# Mutating a nanobody against a Colwellia DUF3630 protein

The target was a DUF3630 family protein from Colwellia, possibly a single domain of it: MSKNNPFIITKAELFDNQLLFSYQKQWFQEDIETLSTDVFSKLAEFTIIEKIQGADRENIRFSWEKRHFILNFDCYSQSCWIEGGDQQSTELIPDLVKSFELVD

The starting binder was a nanobody (VHH): QVQLQESGGGLVQAGGSLRLSCTVSGRTDDILYSGWFRQAAGKGREFVAAMFKRTGSTYHTDSVKGRFTISKDSAKNTMYLQMNSLKPEDTAVYYCAHLEAGNRLRRAEFWSNWGQGTQVTVSS

This is the structural model for those sequences.
């Protein structure tokens, strides 16, 4: 656990069949590893499958509960969200939202 | 109002087997996980196993992996813990419970709807 994680999720909500995260302060490309580590620390078991870095975004494919998801960061829009990799995975997004309701 | 009731405990010799049952009454719409904890004399409740409701994925603490299997029969609203190759250190009161939110499976304080418990005693 990091002593100094300055990024706090202020909202984790279901939006358009995706799990949308809001942060209290602005973040940049170099912060994404800290943000993603924090998000994944809140899951019981997961497996990172691949990371795809672009100029202004990063996509992290991972598995959770036998389904596949993508954690997305878009620095330009300051957006962070998880979407399902297919329809069956998307159906678990509400359960994933519940996994973030009891923080700490 | 959700109520859980454990059964199937008893006295068994080391190396033996037991199957515990957890029967559910009431509404279960808001459950993420169902699971088992145990409490040995003088100790706190220890996580044993859990099942994710939506997919049936199972999780077991290391000391019981390969020996204990959690399962369910949805038609009977019953969850099971099959315990094989039992050891004296498995002696405890076994409880079933629900986790309605979060993912901290090993933290008993986040679980709810606890049953009354069933005693398992493993003699050497």
């Amino acid at each position: 656990m990091s002593k100094n994680n300055p990024f706090i999720i202020t909202k984790a909500e279901l939006f358009d069949n995706q799990l949308l995260f809001s942060y209290q302060k602005q973040w940049f490309q170099e912060d994404i590893e800290t943000l993603s580590t924090d998000v994944f620390s809140k899951l019981a078991e997961f497996t990172i499958i691949e990371k795809i870095q672009g100029a202004d975004r990063e996509n992290i494919r991972f598995s959770w509960e036998k389904r596949h998801f993508i954690l997305n960061f878009d620095c330009y829009s300051q957006s962070c969200w998880i979407e399902g990799g297919d329809q069956q995975s998307t159906e678990l997004i509400p359960d994933l939202v519940k996994s973030f309701e009891l923080v700490d | 109002q959700v109520q859980l009731q454990e059964s199937g405990g008893g006295l068994v010799q080391a190396g033996g087997s037991l199957r515990l049952s957890c029967t559910v009454s009431g509404r279960t719409d808001d459950i993420l996980y169902s699971g088992w904890f145990r409490q040995a004399a003088g100790k706190g409740r220890e996580f044993v196993a859990a099942m994710f409701k939506r997919t049936g994925s199972t999780y077991h603490t290391d000391s019981v992996k390969g020996r204990f299997t959690i399962s369910k029969d949805s038609a009977k609203n019953t969850m099971y813990l099959q315990m094989n190759s039992l050891k004296p250190e498995d002696t405890a009161v076994y409880y079933c419970a629900h986790l309605e939110a979060g993912n901290r499976l090993r933290r008993a304080e986040f679980w709810s709807n606890w049953g009354q418990g069933t005693q398992v005693t493993v003699s050497s």

The target site combined helical residues (S41, K42, L92, D95, K98, S99), strand residues (W64, R67) and loop residues (L43, A44, E45, E65, E101, L102, V103). Numbering is sequential along each chain and follows no antibody scheme. All structures and effects on binding were computed, and none was tested experimentally.

Mutations always refer to the nanobody. Each design was made from, and compared with, the best one so far, called the parent. The first parent had no reliable modeled placement on the target.

1. L32R put a long, charged side chain in CDR1, where the leucine had no established contacts. Predicted binding was reduced. The mutant could not be placed reliably either, leaving no contacts to explain the loss.

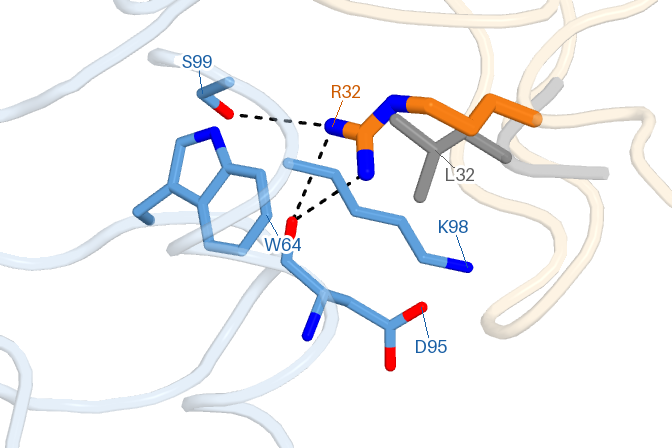
L32R near target W64, D95, K98 and S99, with the old side chain in gray, the new one in orange and target residues in blue. Here and below, any dashes link polar atoms that lie close in one sampled model; the text goes by what most predictions agree on, which may be fewer bonds.

2. S57T/N103A changed CDR2 and CDR3 residues whose partners were still unknown. Predicted binding was essentially unchanged. T57 hydrogen-bonded to target E65 and A103 lay against target L43 and A44, but these contacts brought no clear advantage, and the parent was kept.

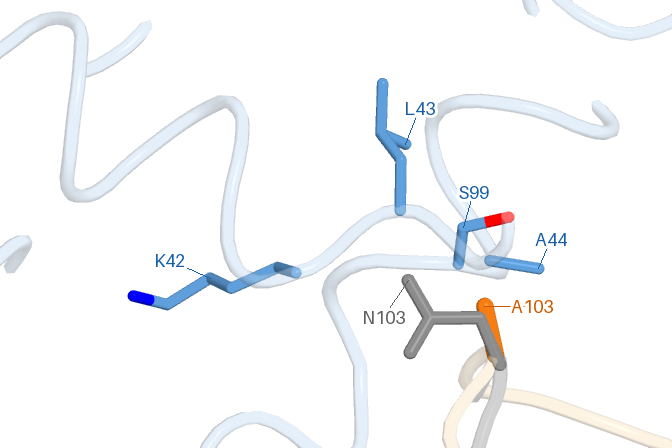
N103A beside target K42, L43, A44 and S99.

3. S57T alone added a methyl group to the same CDR2 serine, whose contacts remained undefined. Predicted affinity stayed level. The placement was still uncertain, suggesting that threonine alone did little to anchor the nanobody.

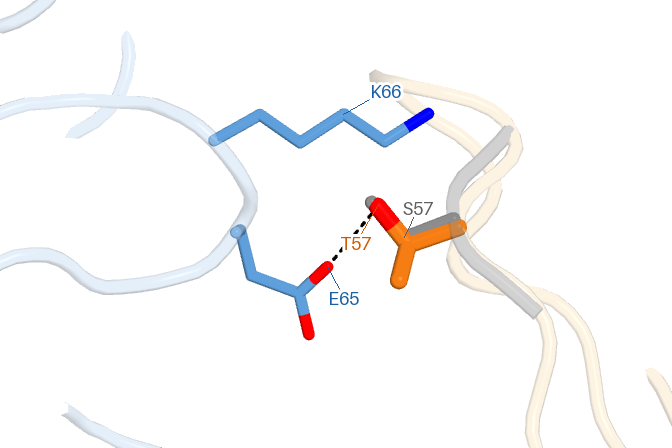
S57T beside target E65 and K66.

4. D30N removed a negative charge from a CDR1 residue with no assigned partner. Predicted binding was about the same. No dependable orientation emerged, so the role of the charge could not be read.

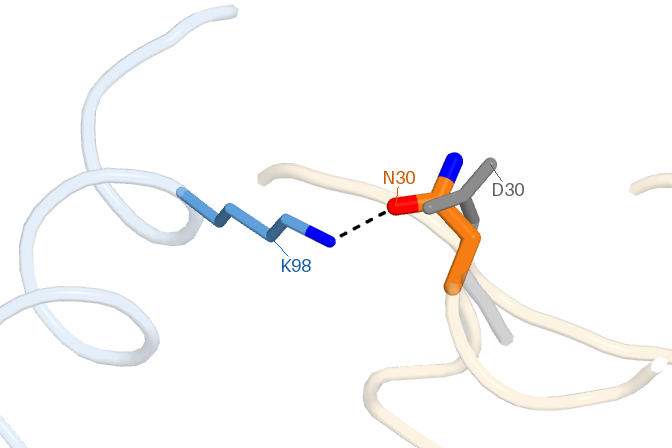
D30N beside target K98.

5. Y59H replaced a CDR2 tyrosine, also without defined contacts, with a smaller polar ring. This was predicted to strengthen binding greatly, and the design became the parent. The nanobody now had a credible placement, with H59 hydrogen-bonding to target E45 and E65 and resting against E45. An imidazole can donate hydrogen bonds through its nitrogens, which probably suited it to bridging these carboxylates.

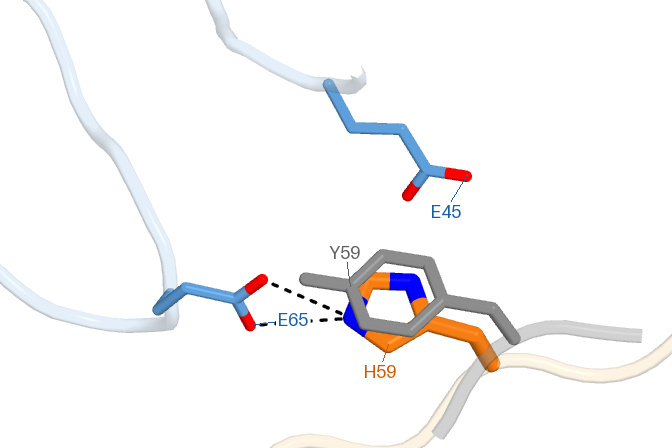
Y59H with target E45 and E65.

6. N103G removed a CDR3 side chain that hydrogen-bonded to the backbone of target K42 and touched K42, L43 and A44. Predicted binding was little changed, and the parent stayed. G103 formed backbone-to-backbone hydrogen bonds with target A44 and S99, and binder R106 gained a salt bridge to target E45. Those gains may have been offset in CDR2, where T55 and S57 lost contacts around target E65 and R67.

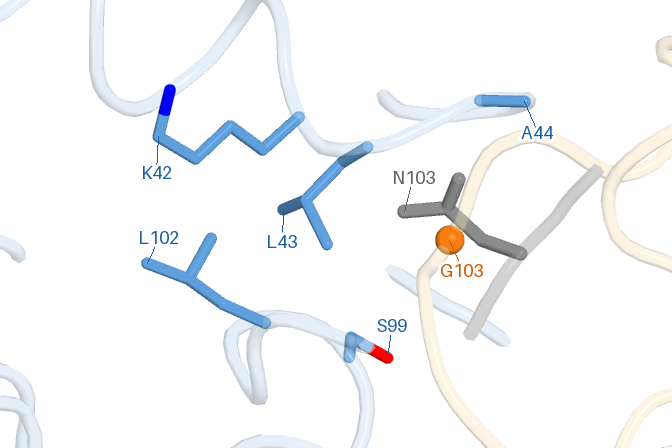
N103G among target K42, L43, A44, S99 and L102.

7. Y33L/S57I put aliphatic side chains in CDR1 and CDR2. Both original residues hydrogen-bonded to and touched target E65, and S57 also touched target K66. Predicted affinity fell sharply. The model no longer settled on a placement. Neither new side chain could hydrogen-bond to the glutamate, a plausible cause, though their separate effects were unresolved.

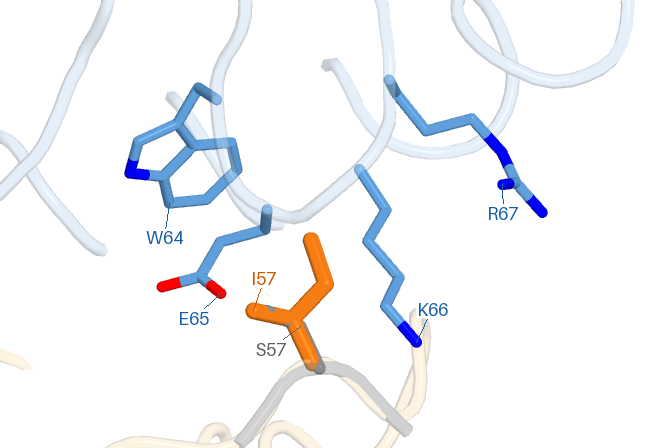
S57I, superimposed on the parent's pose, near target W64, E65, K66 and R67.

8. L32V/F110W shortened the CDR1 leucine lying against target D95 and K98 and enlarged a CDR3 residue with no persistent target contact. The pair was predicted to weaken binding. V32 kept only K98, while W110 reached target L102. CDR3 gained polar contacts with target A44 and E45, but binder R54 and T55 lost contacts with target E91, E65 and R67. Poorer coverage of the helix may have contributed, but neither mutation was tested alone.

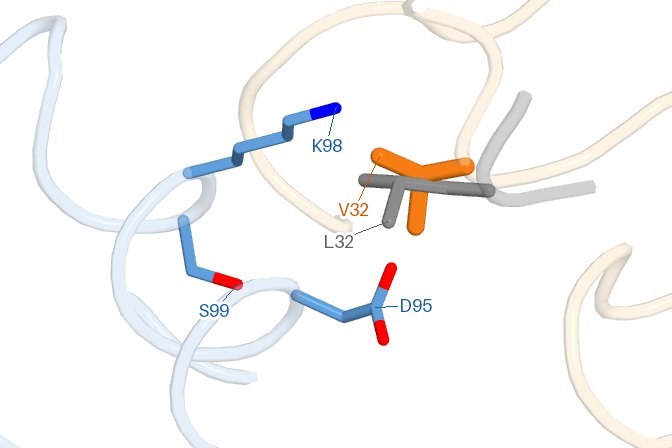
L32V beside target D95, K98 and S99.

9. Y33K substituted lysine for the tyrosine that lay against target E65 and hydrogen-bonded to it. Predicted binding was greatly reduced. The defined placement vanished, even though lysine's charge complements glutamate. The site apparently needed the tyrosine's rigid ring, its precisely held hydroxyl, or both.

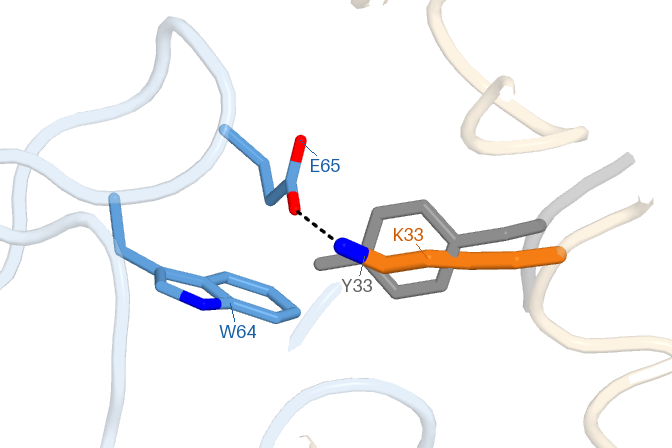
Y33K near target W64 and E65.

10. D30E lengthened an acidic CDR1 residue whose backbone hydrogen-bonded to target K98. Predicted affinity held steady, and the mutation was not retained. E30 kept that bond and added a salt bridge to K98. Ion pairs between flexible side chains often yield little because water competes for them, which may have applied here.

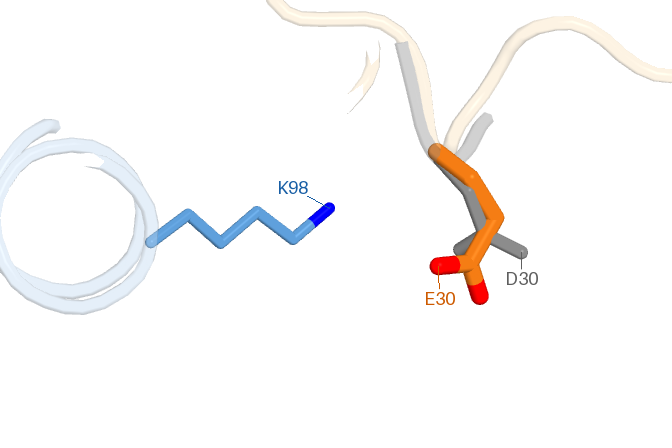
D30E beside target K98.

11. L32P/N103P introduced prolines in CDR1 and CDR3. L32 had touched target D95 and K98, while N103 had touched target K42, L43 and A44 and hydrogen-bonded to the K42 backbone. The design was predicted to destabilize the complex. P32 made no lasting contact, whereas P103 kept its neighbors and formed a backbone hydrogen bond with target A44. Binder R106 gained a salt bridge to target E45, but binder G102 lost its backbone bond to target K98. Losing the leucine's contacts or stiffening either loop could have been responsible.

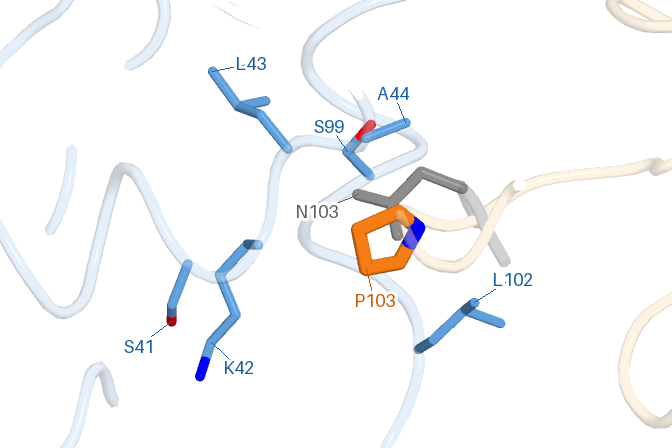
N103P among target S41, K42, L43, A44, S99 and L102.

12. R54S shortened a CDR2 arginine that lay against target D95, formed a salt bridge with it and hydrogen-bonded to the backbone of target E91. Predicted affinity rose, and R54S joined Y59H in the parent. S54 hydrogen-bonded to D95, while binder D30 gained a salt bridge to target K98 and binder N103 bonded to the backbone of target S99. Binder T55 and S57 gave up some contacts around target E65 and R67. The smaller residue may have let the nanobody sit more comfortably against the helix.

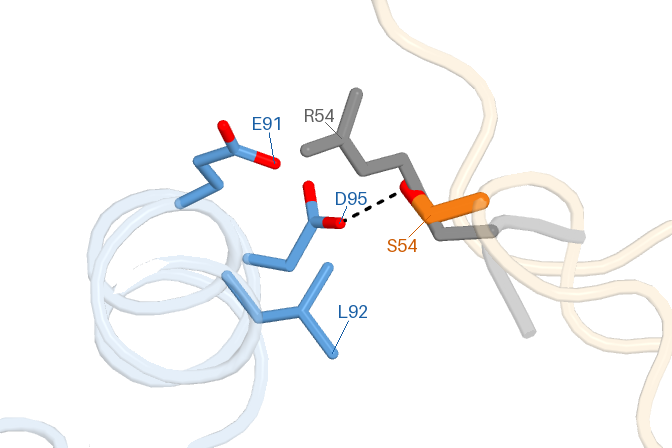
R54S with target E91, L92 and D95.

13. Y33F/T55D removed the hydroxyl through which Y33 hydrogen-bonded to target E65 and put a charge on the CDR2 residue touching target L92. Predicted affinity fell steeply. No reliable placement remained. The missing hydroxyl would fit the earlier results at position 33, but a carboxylate beside a leucine could also have been costly.

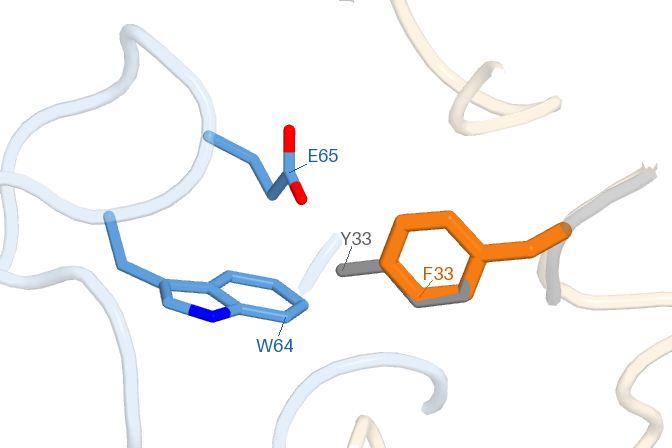
Y33F, superimposed on the parent's pose, near target W64 and E65.

14. G102D/L105F changed two CDR3 residues: G102 shared a backbone hydrogen bond with target K98, and L105 had no consistent partner. Predicted binding was improved, and both mutations were carried forward. D102 preserved the backbone bond, and F105 lay against target A44 and E45. Binder N103 shifted away from target K42 and A44 toward W64 and the S99 side chain. The ring's added contact offered a likely explanation, although the gain could be credited only to the pair.

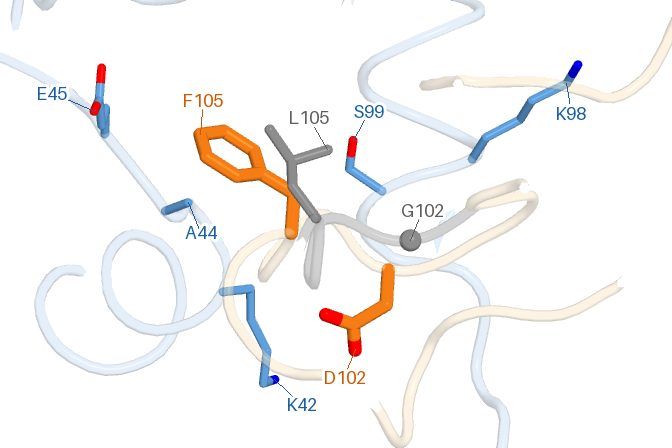
G102D/L105F with target K42, A44, E45, K98 and S99.

15. N103G was applied to this newer parent, where the asparagine touched target L43, W64 and S99 and hydrogen-bonded to W64, S99 and the A44 backbone. It was predicted to stabilize the complex and entered the parent. G103 paired its backbone with those of target A44 and S99, and binder D102 added a backbone bond to target E101. Glycine probably allowed a close main-chain approach. The CDR2 contacts it cost in design 6 had already gone with R54S, which may explain the different outcome.

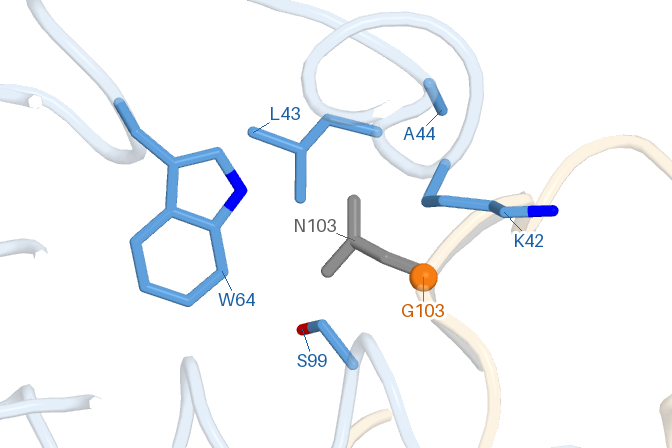
N103G among target K42, L43, A44, W64 and S99.

16. S57T enlarged the CDR2 serine that hydrogen-bonded to target E65. Predicted binding was effectively unchanged, so serine stayed. T57 gave up that bond and touched target K66 instead, apparently an even trade.

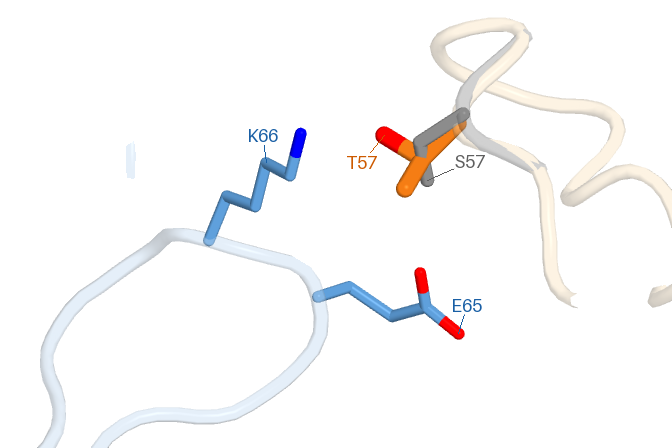
S57T beside target E65 and K66.

17. G103S added a small side chain where glycine's backbone bonded to target A44 and S99. Predicted affinity fell. S103 hydrogen-bonded to target S99 and the K42 backbone, but the glycine's main-chain pairing disappeared, as did the contacts of binder A101 and D102 with target E101. In this parent, even serine seemed to hold the loop out of its preferred position.

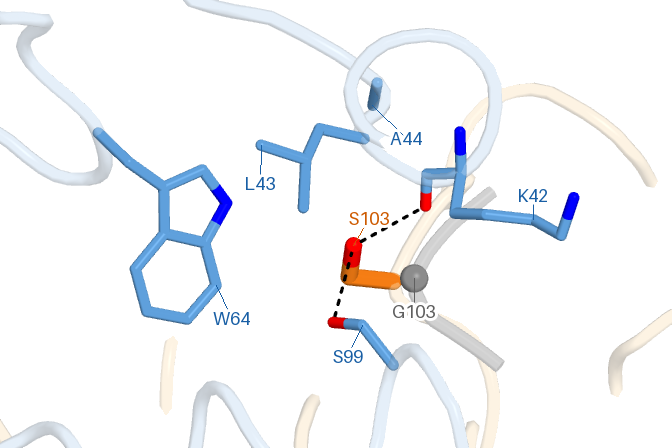
G103S among target K42, L43, A44, W64 and S99.

18. R104K exchanged one basic residue for another at a CDR3 position resting against target K42. The mutation was predicted to weaken binding. K104 still touched K42, so the contacts did not explain the loss.

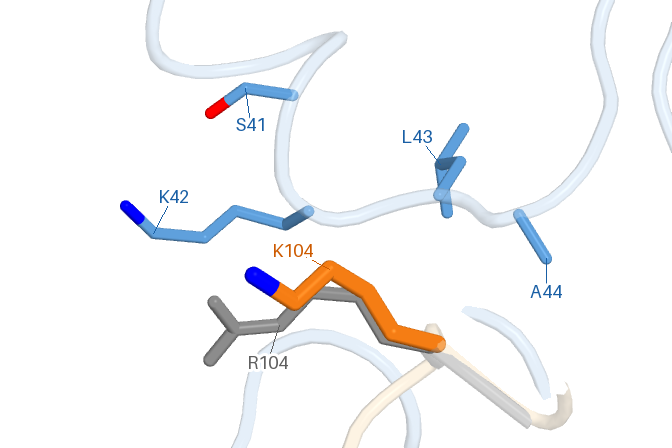
R104K beside target S41, K42, L43 and A44.

19. F105H put a smaller, more polar ring in place of the phenylalanine covering target A44 and E45. Predicted binding was reduced. H105 touched the same residues, and binder H59 gained contact with E45, but binder R106 lost its close contact with E45 and its hydrogen bond to the A44 backbone. Phenylalanine may have both covered this patch better and helped position the neighboring arginine.

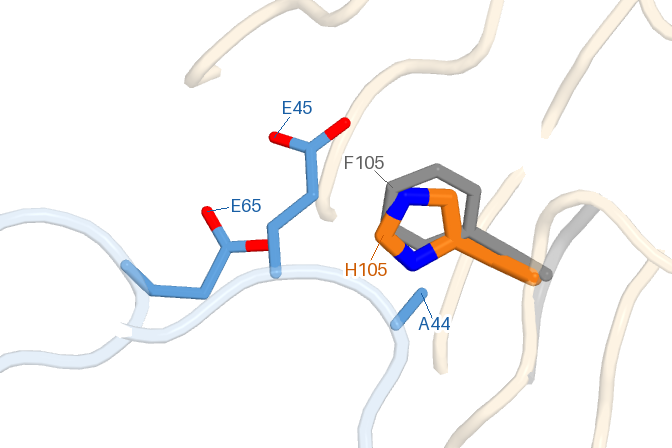
F105H with target A44, E45 and E65.

The best design was design 15, carrying R54S/Y59H/G102D/N103G/L105F. Its predicted binding was far stronger than that of the starting nanobody, and its interface was modeled with confidence.

Its sequence was: QVQLQESGGGLVQAGGSLRLSCTVSGRTDDILYSGWFRQAAGKGREFVAAMFKSTGSTHHTDSVKGRFTISKDSAKNTMYLQMNSLKPEDTAVYYCAHLEADGRFRRAEFWSNWGQGTQVTVSS

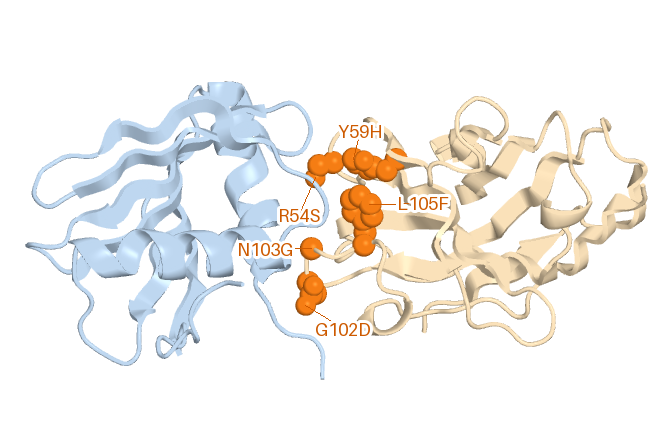
The whole final complex, with the target in pale blue, the nanobody in pale orange and the side chains that differ from the start as orange spheres.

The predictions favored well-placed hydrogen-bond donors at target E45 and E65. Binder H59 bridged these acids and gave the one large predicted gain, supported by Y33 and S57 at E65 and by R106 at E45. Every design that replaced Y33 did far worse, although only lysine was tested alone. Position 57 accepted serine or threonine.

Along the target helix from L92 to S99, the models favored leucine at binder position 32 and a small polar residue at 54, facing D95. Binder F52, never varied, lay against target W64, E65, L92 and D95, and T55 touched L92. Either aspartate or glutamate at binder position 30 could pair with target K98.

In CDR3, the predictions favored main-chain pairing with target A44, K98, S99 and E101, with glycine at binder position 103 once R54S and G102D/L105F were present. They preferred arginine to lysine at 104 and phenylalanine to histidine at 105. They argued against replacing Y33 or L32, restoring a side chain at 103 in the final loop, or assuming that a complementary charge would be enough to strengthen binding.